Substitutions in a minibinder against an Alteromonadaceae acyloxyacyl hydrolase

The target is an acyloxyacyl hydrolase from Alteromonadaceae, possibly a single domain of it: MNKIVFCPTLLYLFFLYFPQCTATAGELSLSWGEGASRYSFKVGGEKTPDAIRLAYIHPTDWEWEFAADHKLRLEFEFGVHHWKDSFLNKAKNGVVFNPMWRYYIPSLNQELYLGVGIGLAYTSSDRWLDRQLGARLLFEDKFEVGIKLLERHRLSFSINHYSNAQLADINHGANIYYFNYAYQL

The starting binder has 94 residues: GLGFMFLFLFLFLYLFFFDYDDYDDDDYSEEELDFDFKIEKLGYKLHKLFGILAIKFMKKSGTDNPKLIKFMEELQKKADKKFEERRKKYEERR

A model of the two together, with the target as the first chain:
Amino acid sequence: MNKIVFCPTLLYLFFLYFPQCTATAGELSLSWGEGASRYSFKVGGEKTPDAIRLAYIHPTDWEWEFAADHKLRLEFEFGVHHWKDSFLNKAKNGVVFNPMWRYYIPSLNQELYLGVGIGLAYTSSDRWLDRQLGARLLFEDKFEVGIKLLERHRLSFSINHYSNAQLADINHGANIYYFNYAYQL
Amino acid sequence: GLGFMFLFLFLFLYLFFFDYDDYDDDDYSEEELDFDFKIEKLGYKLHKLFGILAIKFMKKSGTDNPKLIKFMEELQKKADKKFEERRKKYEERR
């Protein structure tokens, strides 16, 4: 099939499977990132971001409450990324899915949180920048610190690590430092 | 339970810190190399600790699996080797 068919029936079926999306509002996330091979930043690179990620954050009912209103919640991220590649003068696009465990700490009118997730990314190439990733299907290991404020806004910083878990012979890996903003729909 | 939580963190730290090849990084300052090594050392210590805790709590709850424990021990050996290689390179540069 070489085209996506949008029709009222498919849209209606989508709403039947997605009542939680309209009733238990998710979040739309936009991320700006820089690629790195290490954990320290090198300042003074290109002026445009190396990576952009667009994702929907779907809240789940998998939630545990603890003392002082601390909460642990599973939240699914689905999305796409666009990785700039100056070595090939060509962008690398991909899809991502990451089940994130986020631990929320309430503070006044906001929630601070830490998040970790082991997810998957499928990218259009097994190479990016000066790295040989060894596969197109990669793990996306995300560590995130962030804050939810003013009821509908999420700001966070994350380190996303991409690798093939040494399942292939070559596994240079890549880190992307993302600044993330999400808006609750 | 607790065993699964520590197993998840063990796996996350392995993938995050030890699941990739070493880099050629001649342009890094000594301060950057020191910071990176400290972070990698912390990650290594936590990875090791969470592996021990995962096995301990899985045995306590009767949810341990010999094949899983063997797999975890193999990952720990790979992390040990990778960290030792990084430590040697770090000391050679100083």

The site spans several strands and loops of the target. The binder's first helix lies on the strands, from hydrophobic Trp101, Val116 and Ile118 across to Asp141, Ile159 and His161. The binder loop that follows meets the target's Ser163 to His172, and the second helix faces its Arg38, Tyr39 and Ser40.

Every structure and outcome here is computed, and no affinity has been measured. We compare each mutant with the parent sequence, meaning the best design so far.

Mutant 1. We change Phe16 to Tyr, and predicted affinity is much lower. In the parent sequence, this first-helix residue packs against the target's Tyr39, Ile159 and His161, and its backbone hydrogen-bonds to Tyr39. The mutant cannot be placed reliably, so its contacts are unknown. Perhaps the added hydroxyl finds no room or no partner here.

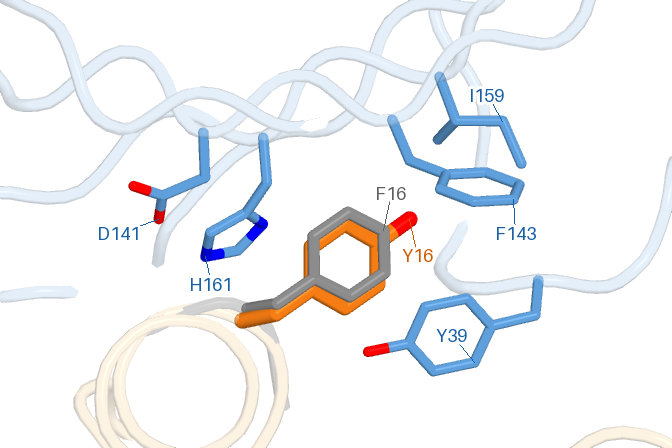
Phe16 to Tyr, with the old side chain in gray, the new one in orange, and target residues including Tyr39, Ile159 and His161 in blue. Here and below, any dashes link polar atoms that lie close in one sampled model; the description keeps to bonds found in a majority of the models.

Mutant 2. With Phe16 to Glu, the design ranks lower. The model again leaves its position uncertain. Glutamate replaces the ring that lay against the target's Ile159 and His161 with a charge, which is probably costly to shield from water.

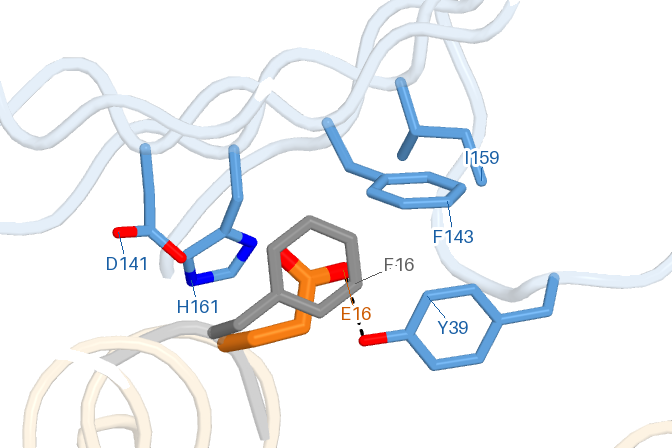
Phe16 to Glu, near the target's Tyr39, Ile159 and His161.

Mutant 3. Leu11 to Arg together with Phe12 to Tyr sharply decreases predicted affinity. Leu11 only grazes the target's Ile118, whereas Phe12 spreads over Val116 to Ile118 and Asp141 to Phe143. No dependable binding geometry emerges. Both substitutions bring polar groups toward a hydrophobic patch, but we cannot separate their effects.

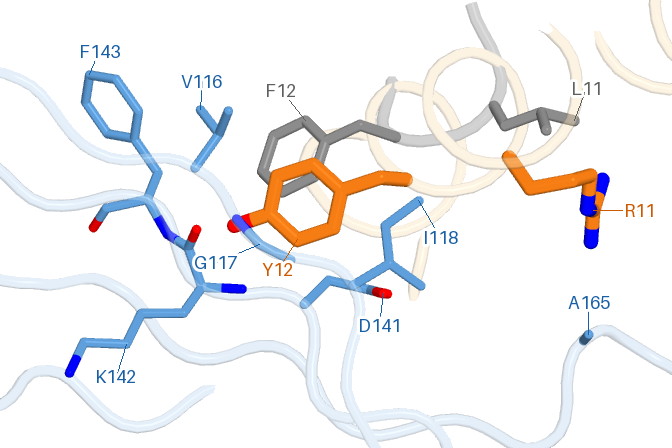
Leu11 to Arg and Phe12 to Tyr, laid onto the earlier design's pose, with target residues including Val116, Ile118 and Phe143.

Mutant 4. Leu15 to Ile leaves predicted affinity about the same. Isoleucine keeps leucine's packing against the target's Ile118 and Asp141 and adds a backbone hydrogen bond to His161. The binder's Leu33 also reaches the target's Arg38. Either hydrophobic shape seems to fit position 15, and the parent sequence stays.

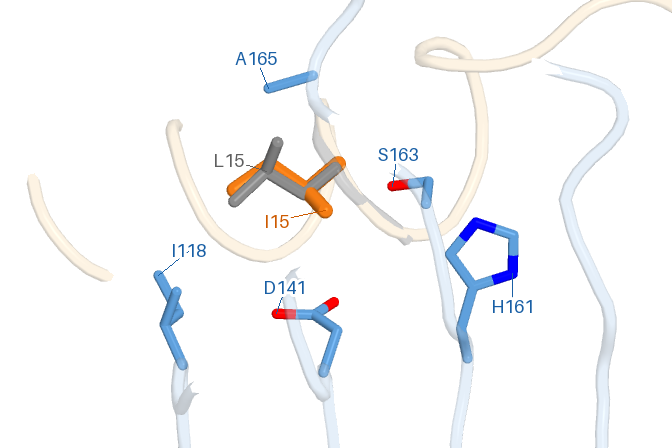
Leu15 to Ile, beside the target's Ile118, Asp141 and His161.

Mutant 5. Asp19 to Phe ranks level with the parent sequence. In the binder's loop, the aspartate hydrogen-bonds to the target's Ser163 and the backbone of Ala165 and Gln166. Phenylalanine gives up those bonds and rests on the target's Phe139, as the binder's Leu15 now does, while keeping its backbone bond to Asn171. New hydrophobic contact may offset the lost polar ones.

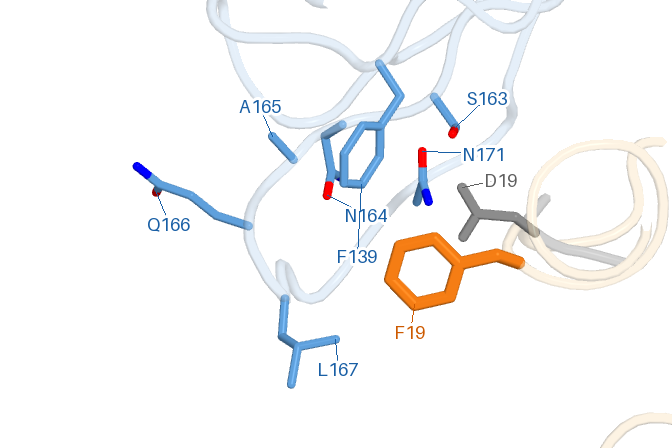
Asp19 to Phe, among the target's Phe139, Ser163, Ala165, Gln166 and Asn171.

Mutant 6. We combine Phe12 to Ser with Asp25 to Ser, and predicted affinity hardly moves. Ser12 loses most of the ring's packing, but still touches the target's Ile118 and hydrogen-bonds to Asp141, while the binder's Leu13 picks up the target's Phe143. These contacts may compensate for the ring. Position 25 has no lasting contact before or after.

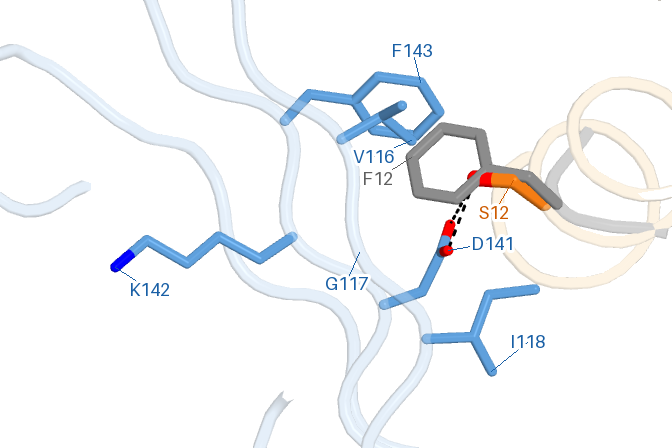
Phe12 to Ser, facing the target's Ile118, Asp141 and Phe143.

Mutant 7. For Leu15 to Gln, predicted affinity decreases. Leucine rests on the target's Ile118 and Asp141, but with glutamine the complex is too uncertain to read. Since isoleucine is tolerated, the likely problem is a polar amide where a hydrophobic side chain covered Ile118.

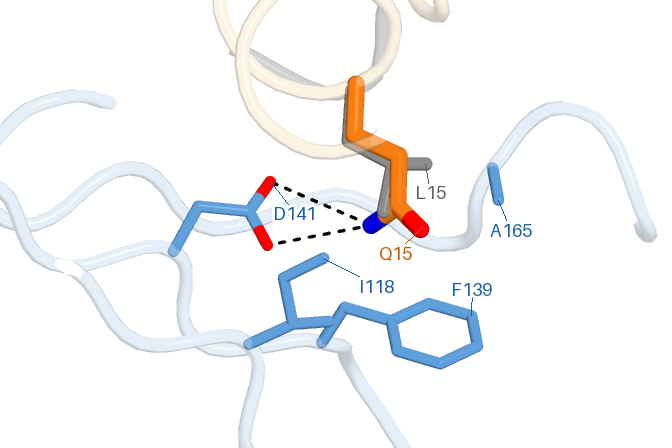
Leu15 to Gln, near the target's Ile118 and Asp141.

Mutant 8. Phe16 to Tyr, now paired with Asp27 to Gln, ranks far lower. Asp27 only brushes the target's Lys42 in the parent sequence, and the mutant's contacts cannot be established. Tyr16 alone causes a large drop, so it could account for this one, and Gln27 does not rescue it.

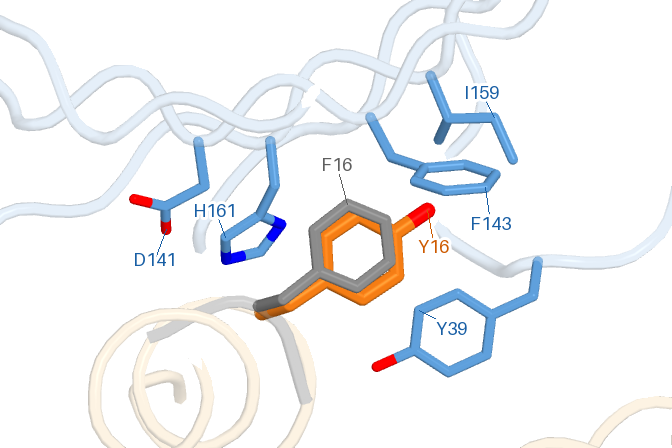
Phe16 to Tyr, shown with the target's Tyr39, Ile159 and His161.

Mutant 9. Predicted affinity is far lower when Phe12 to Leu accompanies Phe16 to Leu. The two rings cover the target's strands from Val116 to His161, and without them the model finds no convincing arrangement. Hydrophobic character alone is apparently insufficient. The other mutants make position 16 the likelier cause, but neither leucine is tested alone.

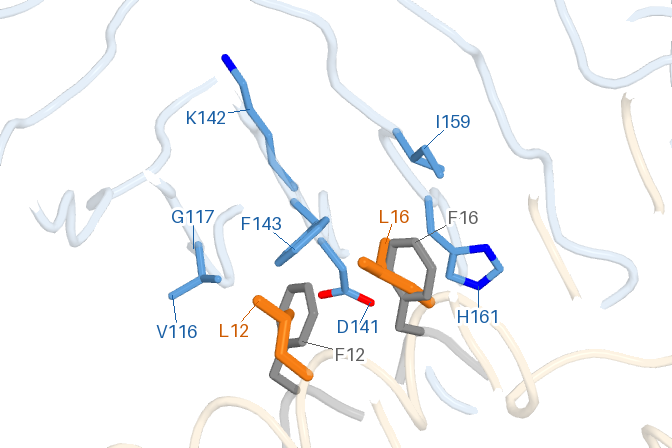
Phe12 to Leu and Phe16 to Leu, over the target's Val116, Phe143, Ile159 and His161.

Mutant 10. Asp21 to His makes no appreciable difference to predicted affinity. Histidine preserves the hydrogen bonds to the backbone of the target's Asn171 and the packing on Asn171 and His172, and it also reaches Ile170. The negative charge seems dispensable here.

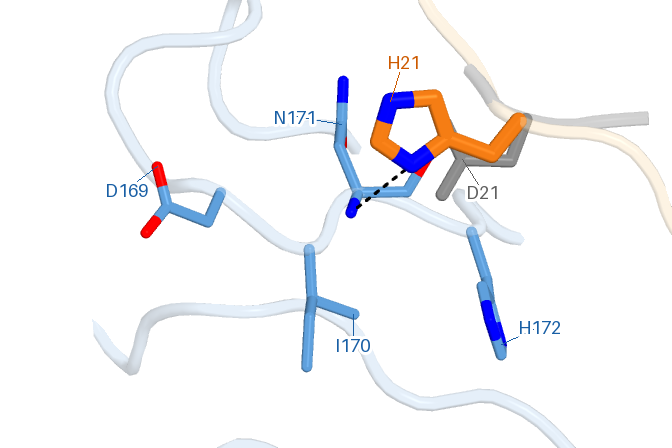
Asp21 to His, alongside the target's Ile170, Asn171 and His172.

Mutant 11. With Phe12 to Pro, predicted affinity decreases steeply. The ring that covered the target's Val116, Ile118 and Phe143 is gone, and the binder has no well-defined placement. The Ser12 mutant copes without that ring, so we suspect the backbone: proline lacks the amide hydrogen needed within a helix and may distort it.

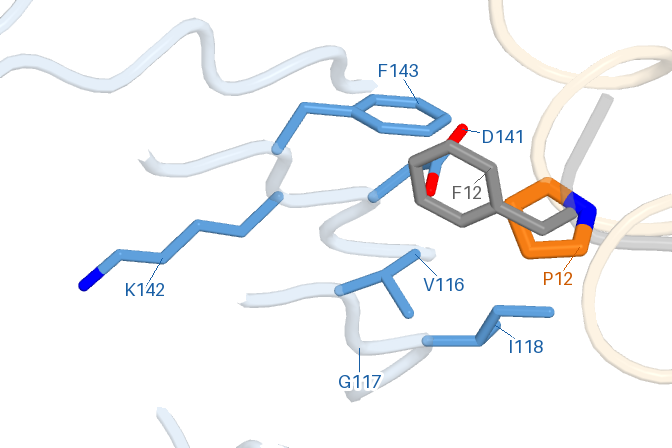
Phe12 to Pro, opposite the target's Val116, Ile118 and Phe143.

Mutant 12. Tyr20 to Glu ranks about the same as the parent sequence. Tyrosine hydrogen-bonds to the target's Tyr39 and lies against His161, whereas glutamate hydrogen-bonds to His161. This loop position appears able to engage the histidine with either a ring or a carboxylate.

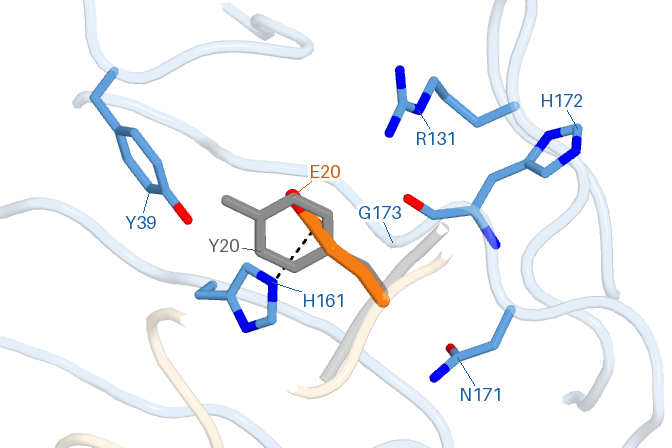
Tyr20 to Glu, near the target's Tyr39 and His161.

Mutant 13. Leu11 to Ile plus Asp21 to Val leaves predicted affinity essentially unchanged. Ile11 sits more firmly on the target's Ile118. Val21 loses the packing on the target's Asn171 and His172 but keeps the backbone-to-backbone bond with Asn171. That bond persists with Asp, His and Val, which may explain the tolerance. We still hold the starting sequence.

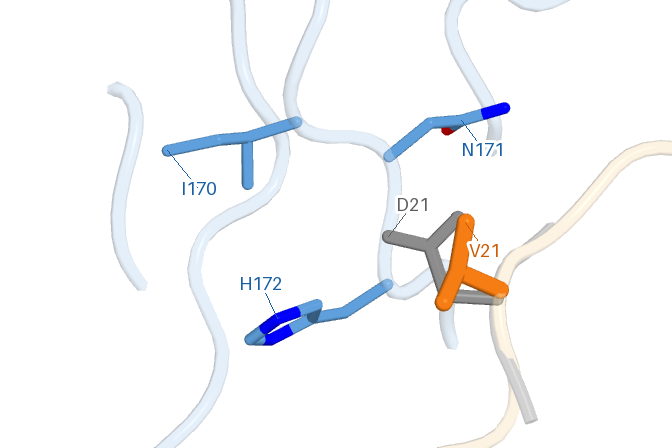
Asp21 to Val, next to the target's Asn171 and His172.

Mutant 14. We make Phe35 to Tyr and Glu74 to Lys, and predicted affinity is much higher. Phe35, in the second helix, lightly touches the target's Tyr39 and Ser40, yet Tyr35 has no persistent contact. Position 74, in the third helix, has none in either form. The binder's Asp19 shifts its backbone hydrogen bond from the target's Asn171 to His161. These contacts do not explain the gain, and neither substitution can take sole credit. Both enter the parent sequence.

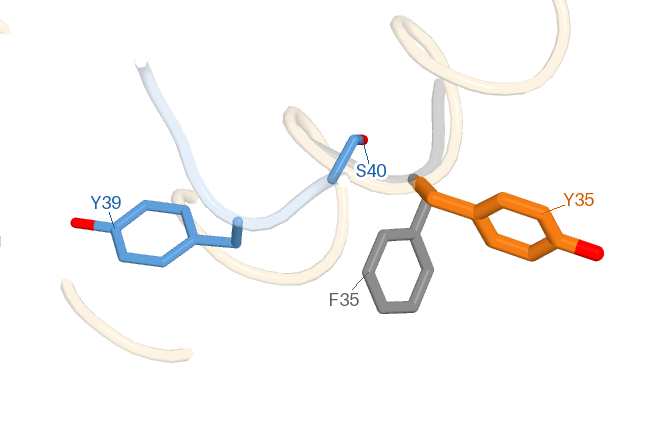
Phe35 to Tyr, with the target's Tyr39 and Ser40.

Mutant 15. On this new parent sequence, Asp36 to Asn increases predicted affinity. Aspartate packs against the target's Arg38 and hydrogen-bonds to Ser40. Asparagine drops the Ser40 bonds and packs against both Arg38 and Tyr39. The binder's Tyr35 now meets that tyrosine as Phe16 releases it, and the binder's Tyr28 settles against the target's Ser37. A neutral amide may let the second helix sit better on this loop. We keep the substitution.

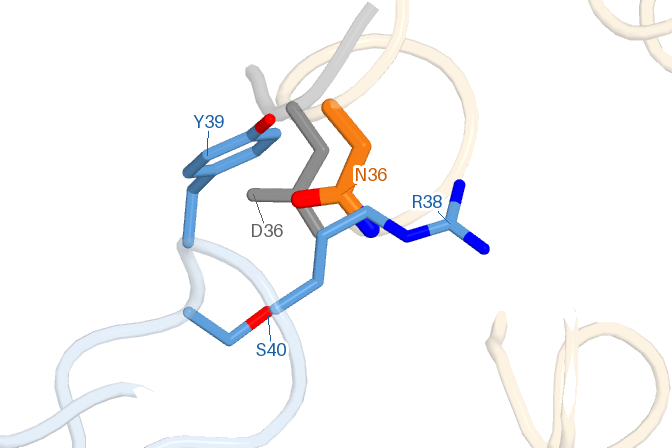
Asp36 to Asn, against the target's Arg38, Tyr39 and Ser40.

The best design therefore carries Phe35 to Tyr, Glu74 to Lys and Asp36 to Asn. It ranks far higher than the start, and its interface is predicted with confidence.

Its sequence is: GLGFMFLFLFLFLYLFFFDYDDYDDDDYSEEELDYNFKIEKLGYKLHKLFGILAIKFMKKSGTDNPKLIKFMEKLQKKADKKFEERRKKYEERR

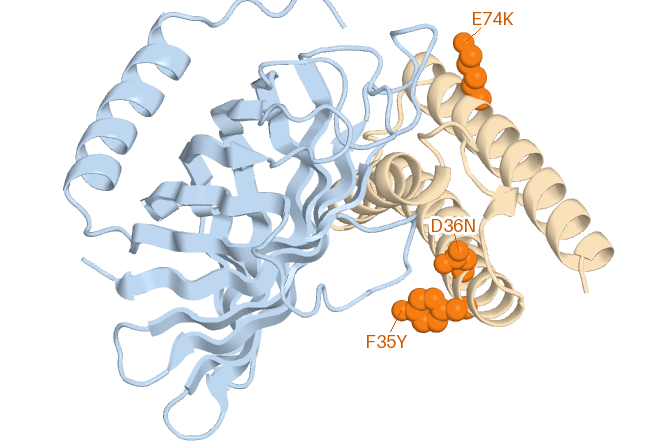
The final complex, with the target in pale blue, the binder in pale orange, and side chains that differ from the start as orange spheres.

What does this target want from a binder? On its strands, the predictions favor a largely hydrophobic first helix, with Phe8, Phe12 and Leu15 covering the target's Trp101, Val116, Ile118 and Phe143. Position 16, against the target's Ile159 and His161, does best with phenylalanine. Position 15 accepts leucine or isoleucine, and position 12 tolerates serine in the one pairing tried.

The binder's loop is more permissive. Positions 19 to 21 accept quite different side chains, with backbone bonds to the target's Asn171 recurring. Around the target's Arg38 and Tyr39, the predictions favor neutral Asn36 over aspartate, in a design where the binder's Asp25 and Glu40 form salt bridges to the arginine. They also favor Tyr35 and Lys74 as a pair.

They argue against tyrosine or glutamate at 16, glutamine at 15, proline at 12, and the combinations of Arg11 with Tyr12 and Leu12 with Leu16.